# Designing a minibinder against a Flavobacterium DUF11 domain-containing protein

Target sequence: MITGVSFAQSGSCNATLIVENNGNVRSTPVDGTYYSLILTNNGASTDTFLLSAKNSNSSCANTDGSPTGTNVSLTTNFINSEKSPISEMTLSPGQSVNFYLHITVPTGTPADKWSCNRIMATSKNCTNYSTDTVLHTYVINPVND

Starting binder: QISFYNIDLSDPEDLEIYKRLYKKAKKKLAGSKFSPYLYEKLLYDYIENRFIRYYFEGDEDLLQ

Predicted complex (target, then binder):
Amino acid sequence: MITGVSFAQSGSCNATLIVENNGNVRSTPVDGTYYSLILTNNGASTDTFLLSAKNSNSSCANTDGSPTGTNVSLTTNFINSEKSPISEMTLSPGQSVNFYLHITVPTGTPADKWSCNRIMATSKNCTNYSTDTVLHTYVINPVND
Amino acid sequence: QISFYNIDLSDPEDLEIYKRLYKKAKKKLAGSKFSPYLYEKLLYDYIENRFIRYYFEGDEDLLQ
């Protein structure tokens, strides 16, 4: 007796979000920095991805040895290669798009601290499908200048 | 490589900017208690930050 039910879940949805050159760990002065991101649609259909960035209160995975202490919250804004603000991108099958996350440091943010940001691209085509990457940003102590 | 901040260290001008920014980075990170690996990574990221911001913002002081 053969029993079983198979569901084709998210079979056409497959995407990858990375930081260019694995640059997930950066420093920033109080006047900010940028991350270069690449989103690839590995799926079989054109899809639109909603972009989001969230500050994390939990420890980052720190394979580079950076501290996991108390995180600060930084301001984020996505921009495209033409320097315009974006909140979503539509990609054809196999298409890769380079875009950027602008990080700025809110006034009064403690220096010599780290932030942890989860960056997500959420598919409009597939229910509950997203791809993500995690950024770990050091806020440089201004008194050293 | 972030394509919008193409640093060419075989270009003498880019090399001098890089060396100047490296000295600044060492001063900014002085006294830090990072591992040697992380310290080195943060030095290079400071320099890249200045080139990236120059590309987006156009402020020549970022490369001084």
């Amino acid at each position: 007796m053969i029993t079983g039910v198979s569901f084709a879940q998210s079979g056409s949805c497959n995407a990858t979000l990375i930081v260019e050159n694995n640059g997930n760990v950066r420093s920033t002065p109080v006047d900010g920095t940028y991350y270069s991101l690449i989103l690839t649609n590995n799926g079989a259909s054109t899809d639109t991805f909603l972009l989001s960035a969230k500050n994390s209160n939990s420890s980052c995975a720190n394979t580079d040895g950076s501290p996991t202490g108390t995180n600060v919250s930084l301001t984020t804004n996505f921009i495209n290669s033409e320097k315009s603000p974006i909140s979503e991108m539509t990609l054809s099958p196999g298409q890769s798009v380079n875009f950027y996350l602008h990080i700025t440091v809110p006034t009064g943010t403690p220096a010599d601290k780290w932030s942890c940001n989860r960056i997500m691209a959420t598919s409009k085509n597939c229910t509950n499908y997203s791809t993500d990457t995690v950024l770990h940003t050091y806020v440089i102590n201004p008194v050293n200048d | 490589q972030i394509s919008f901040y193409n640093i060419d260290l075989s270009d003498p001008e880019d090399l001098e900017i890089y060396k100047r920014l490296y000295k600044k980075a060492k001063k900014k990170l002085a006294g830090s208690k990072f591992s040697p690996y992380l310290y080195e990574k943060l030095l290079y990221d400071y320099i890249e930050n200045r080139f990236i911001r120059y590309y987006f913002e156009g402020d020549e002081d970022l490369l001084q």

All structures and effects on binding described here are computed predictions, presumably reasonable guesses, and none has been measured.

## Helix 2 and the target's central strands

With D45S, predicted binding comes out far stronger than for the parent, the best design so far. The aspartate in binder helix 2 only rests against target R26. Serine keeps that contact and hydrogen-bonds to both the side chain and backbone of target S27. New backbone hydrogen bonds also link binder S45 to target R26 and binder L42 to target S27. The small hydroxyl side chain probably lets the helix settle closer to this strand. This variant becomes the parent.

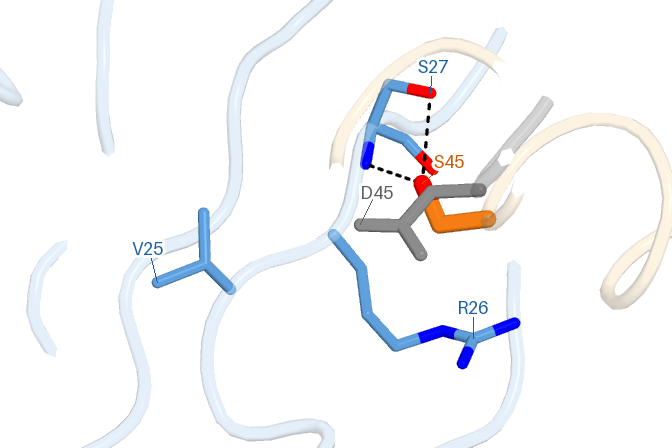
D45S beside target V25, R26 and S27, with the old side chain gray, the new one orange and target residues blue. These views use one predicted model apiece and draw its polar contacts as dashes; only those that persist from model to model count as bonds in the text.

When it comes to I52A, predicted binding stays about where it was. Alanine in helix 2 still meets target Y34, and binder F4 gains contact with target S36 and Y100. The bulk of isoleucine seems dispensable, but the substitution is not retained.

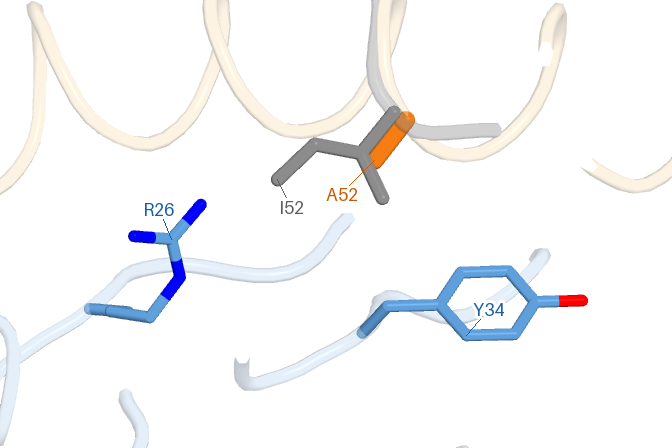
I52A with target R26 and Y34.

Consider L42Q. Relative to the parent, the predicted affinity is sharply lowered. Leucine in helix 2 nestles among target R26, S27, W114 and Y138. Glutamine hydrogen-bonds to S27 but leaves the other residues, and binder N49 loses its bond to the target G32 backbone. Polar bonds apparently cannot replace a good hydrophobic fit against the aromatic rings, so leucine stays.

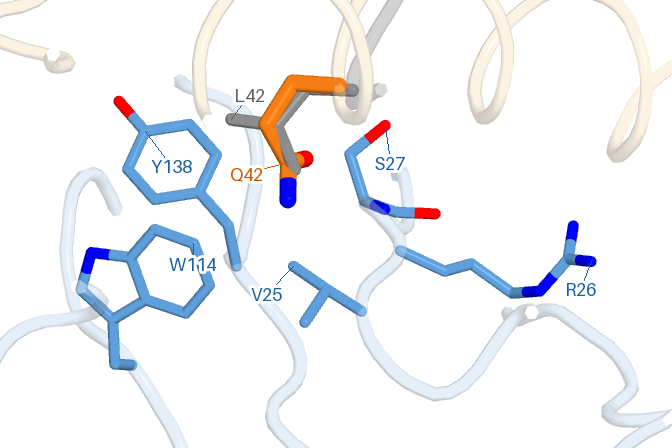
L42Q with target V25, R26, S27, W114 and Y138.

## The N-terminus

In the Q1F variant, the binder's modelled hold on the target is essentially unchanged. Glutamine at the start of the chain has no lasting contact, whereas phenylalanine lies against target N98. An added contact need not bring a benefit, and the parent stands.

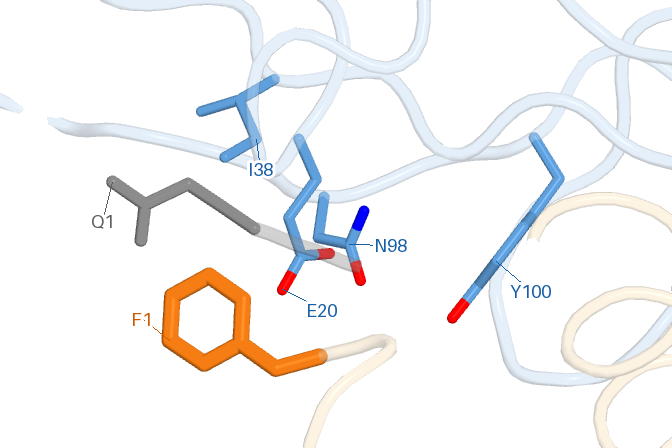
Q1F with target E20, I38, N98 and Y100, the old binder superimposed on the new pose.

## Helix 2 and the loop before it

L42R+F56L+E57S: a far worse binder, by prediction. The model finds no reliable placement for it. In the parent, binder F56 contacts target Y34, I79, K83 and Y100, and binder E57 hydrogen-bonds to target Y34. Given L42Q, a charge in the hydrophobic site at position 42 is a plausible cause, although it is not isolated here.

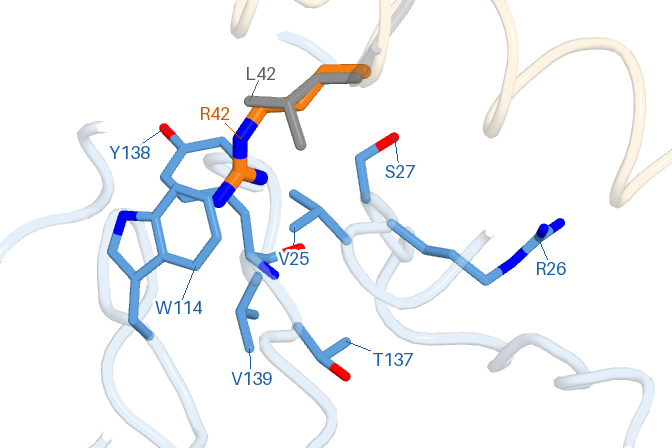
L42R with target V25, R26, S27, W114 and Y138, the variant superimposed on the parent's pose.

With K27R+F34I+E48R+E57Q, predicted binding comes out far weaker than for the parent, again without a trustworthy pose. Binder K27 only grazes target N144, but the parent's F34 lies against target W114 and Y138, its E48 forms a salt bridge with target R26, and its E57 bonds to target Y34. Losing the ring or setting arginine against arginine could each be costly.

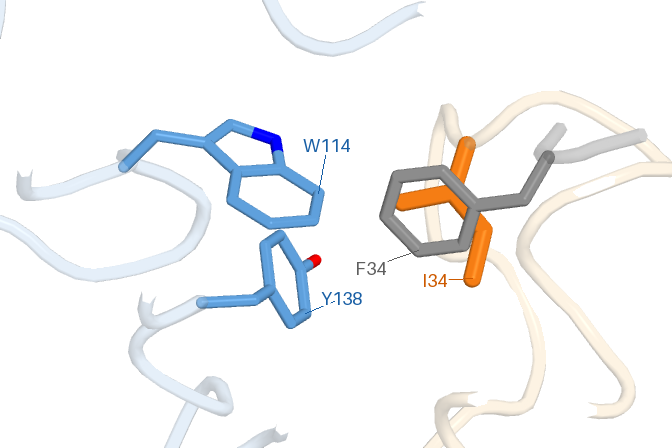
F34I with target W114 and Y138.

When it comes to K27E+L42M+F56L, predicted binding gets worse. Binder position 27 remains marginal. Methionine keeps the packing partners of L42 and adds target V25, but lacks the backbone bond to target S27. Binder L56 gives up target I79 and gains a backbone bond to target K83. Hydrophobicity alone may not suffice at position 42, though the blame cannot be assigned.

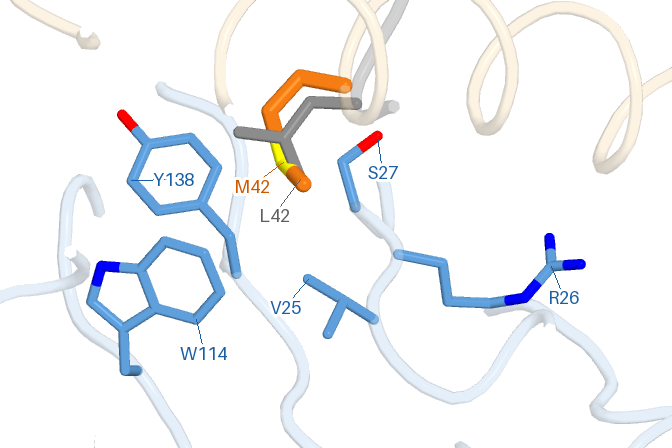
L42M with target V25, R26, S27, W114 and Y138.

Consider A30K+L38K+R53M. The predicted affinity falls far below the parent's. Binder positions 28 and 30 lose their backbone bonds to target N144. Lysine at 38 leaves target S66 and W114 for T63, and methionine at 53 lies along target G32, T33 and Y34 without the salt bridge to target D31. Both hydrophobic and polar contacts disappear, and any of these losses may contribute.

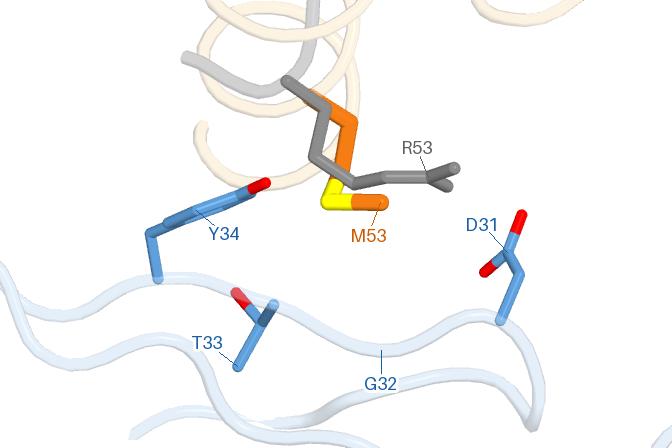
R53M with target D31, G32, T33 and Y34.

In the Q1E+L29Y+N49D variant, the modelled hold on the target is much weaker. Binder E1 merely brushes target S81, while binder Y29 gains a hydrogen bond to target S27 and firmer contact with target Y138. Aspartate at 49 keeps target T33 but loses the bond to the G32 backbone, plausibly because it lacks asparagine's amide donor. The binder shifts, and its I52, R53 and F56 all leave target Y34.

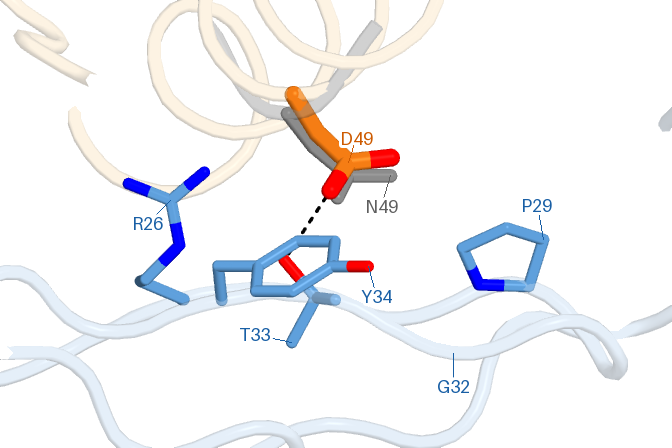
N49D with target R26, P29, G32, T33 and Y34.

L38M+R53K+F56L: a better binder in the prediction, and the new parent. Methionine keeps target S66 and W114 and also reaches V25 and G65, perhaps because its flexible chain fills the site more fully. Lysine stays on target Y34 and trades the D31 salt bridge for a bond to that residue's backbone. Leucine keeps target Y34, K83 and Y100, and binder E57 now packs against target Y34. The credit belongs to the set. F56L also appears in two weaker variants, which shows that a poor combination does not condemn each member.

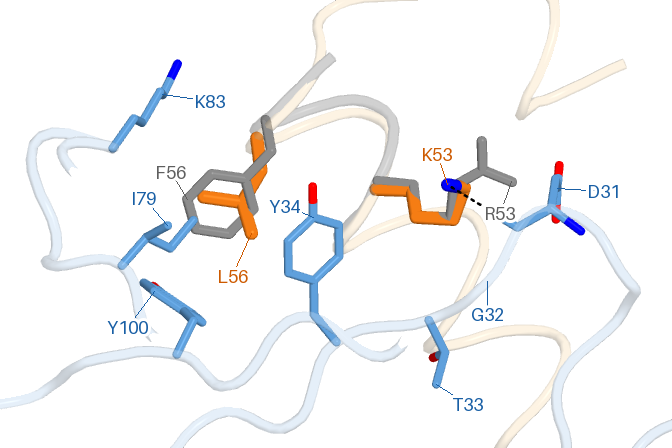
F56L and R53K with target D31, G32, T33, Y34, I79, K83 and Y100.

With S3N+A30Q+Y37F+L56Y, predicted binding comes out weaker than for this parent. Binder positions 3 and 37 have only faint contacts to begin with. Glutamine at 30 loses the backbone bond to target N144, and tyrosine at 56 leaves target Y34 and Y100, scarcely reaching K83. Binder N49 also loses its bond to target T33, and binder K53 leaves target Y34. Since phenylalanine fits at 56, the hydroxyl may be more troublesome than the ring.

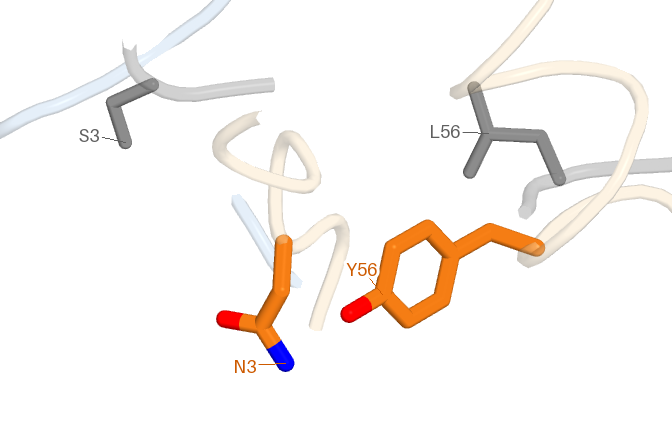
L56Y and S3N, the old binder superimposed on the new pose, with no target residue near enough to draw.

When it comes to F34R+Y37W+K53E+L62A, predicted binding gets much worse. Arginine at 34 abandons target W114 and Y138, while glutamate at 53 puts a negative charge near target D31. Binder positions 37 and 62 lose their slight contacts, and bonds to target N144 and G32 disappear. Charge repulsion and lost aromatic packing are both reasonable explanations.

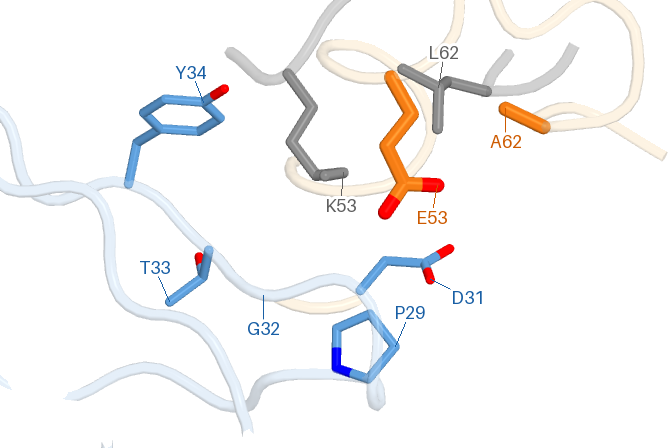
K53E and L62A with target P29, D31, G32, T33 and Y34.

## The edges of the interface

Consider I2Y+L15R+G31K+L62Y. Relative to the parent, the predicted affinity is raised, and all four substitutions are carried forward. Where isoleucine has no stable contact, tyrosine lies across target I38, S96 and N98, and the backbones of binder Y2 and S3 bond to target E20. Binder R15 and K31 make no lasting contact, and Y62 only skims target D31. Binder K33 gains a salt bridge with target D112, although binder A30 loses its bond to target N144 and binder F34 leaves target W114. Anchoring the N-terminus is an attractive explanation, but Y2 is not tested alone.

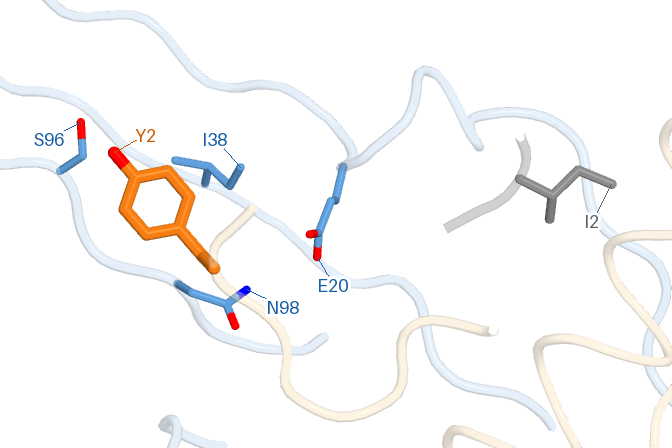
I2Y with target E20, I38, S96 and N98, the old binder superimposed on the new pose.

In the Y2I+K28L+E48L+L56Q variant, the modelled hold is far weaker. The N-terminal bonds to target E20 vanish. Leucines at 28 and 48 remove the salt bridges to target D145 and R26, respectively, and glutamine at 56 leaves target Y34 and Y100. With several anchors gone together, their separate worth remains unknown.

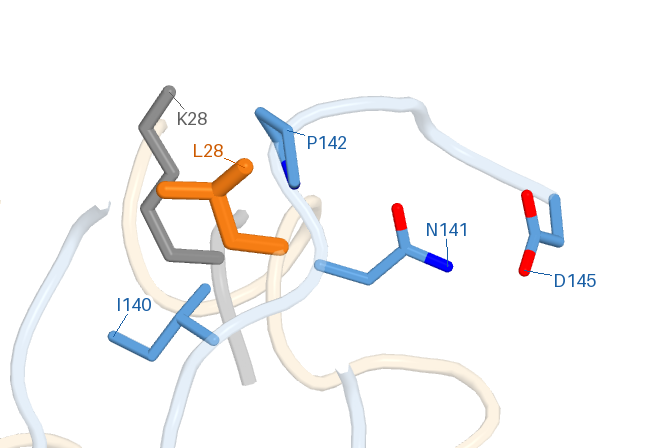
K28L with target I140, N141, P142 and D145.

F4V+Y5P+K26L: a worse binder, as computed. Valine gains contact with target S36, and binder position 26 stays clear of the target. Proline loses tyrosine's light contacts with target E20, S36 and Y100, while binder Y2 slips off target S96 and N98. Proline's restricted backbone may misdirect the N-terminal loop.

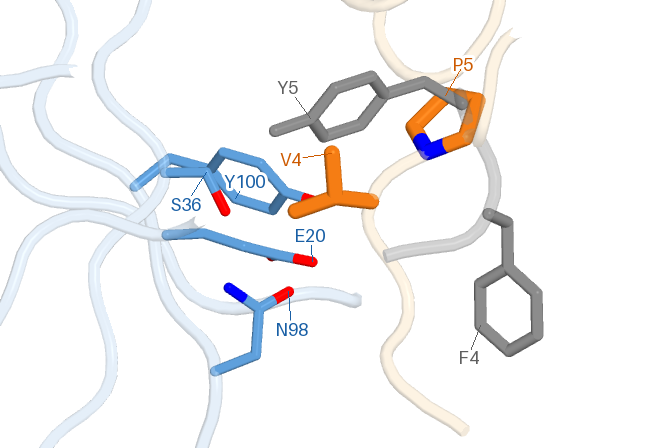
F4V and Y5P with target E20, S36, N98 and Y100.

With Q1K+A30N+F34Y+I52R, predicted binding comes out far weaker, and no dependable pose emerges. Binder positions 1 and 30 are peripheral in the parent, whereas F34 meets target Y138 and I52 meets target Y34. Position 52 tolerates alanine but may not accept a long, charged side chain near target R26. Without a pose, this is conjecture.

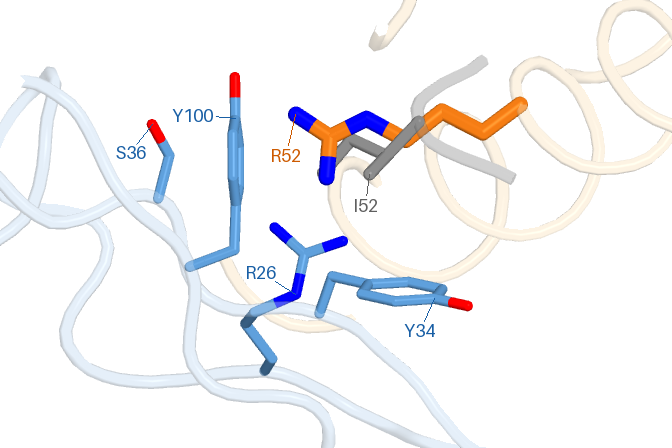
I52R with target R26, Y34, S36 and Y100.

When it comes to F4V alone, predicted binding stays about where it was, and the parent is kept. Neither side chain holds a steady target contact, although binder K28 loses its packing against target I140. The earlier decline with F4V+Y5P+K26L therefore probably involves Y5P or K26L.

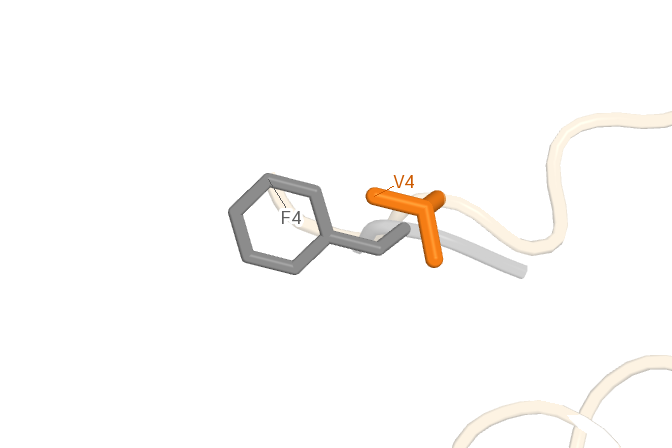
F4V, with no target residue near enough to draw.

## The whole interface

The best design carries I2Y+L15R+G31K+L38M+D45S+R53K+F56L+L62Y and is predicted to bind far better than the starting binder.

Final binder: QYSFYNIDLSDPEDREIYKRLYKKAKKKLAKSKFSPYMYEKLLYSYIENRFIKYYLEGDEDYLQ

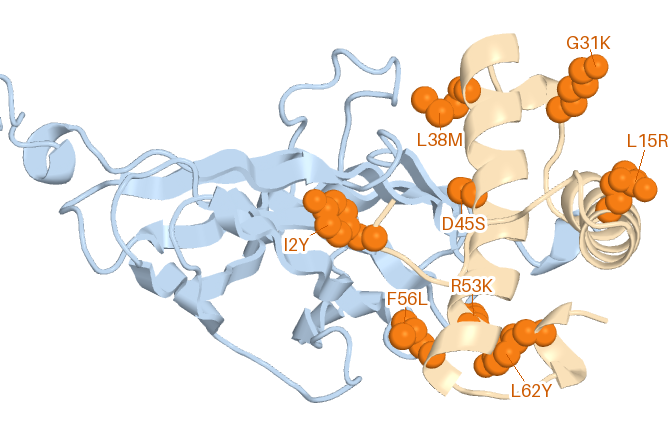
The final complex, with the target pale blue, the binder pale orange and side chains that differ from the start shown as orange spheres.

The predictions favor a small hydrogen-bonding serine at binder position 45, against target R26 and S27, and leucine at 42, against target W114 and Y138. These preferences have the clearest support, since single substitutions isolate them.

The remaining preferences are inferred from combinations. The predictions favor hydrophobic side chains at binder positions 34 (phenylalanine, on target Y138), 38 (methionine, on target V25 and W114) and 56 (leucine or phenylalanine, on target Y34 and Y100). Binder Y2 covers target I38, S96 and N98, and binder N49 supplies an amide to target G32 and T33. Complementary charges surround this core: binder K28, K33, E48 and K53 pair with target D145, D112, R26 and D31, respectively.

Binder positions 1, 4 and 52 tolerate the single substitutions tried. The predictions argue against polar or charged side chains in the hydrophobic sites, like charges facing target R26 or D31, and possibly proline in the N-terminal loop.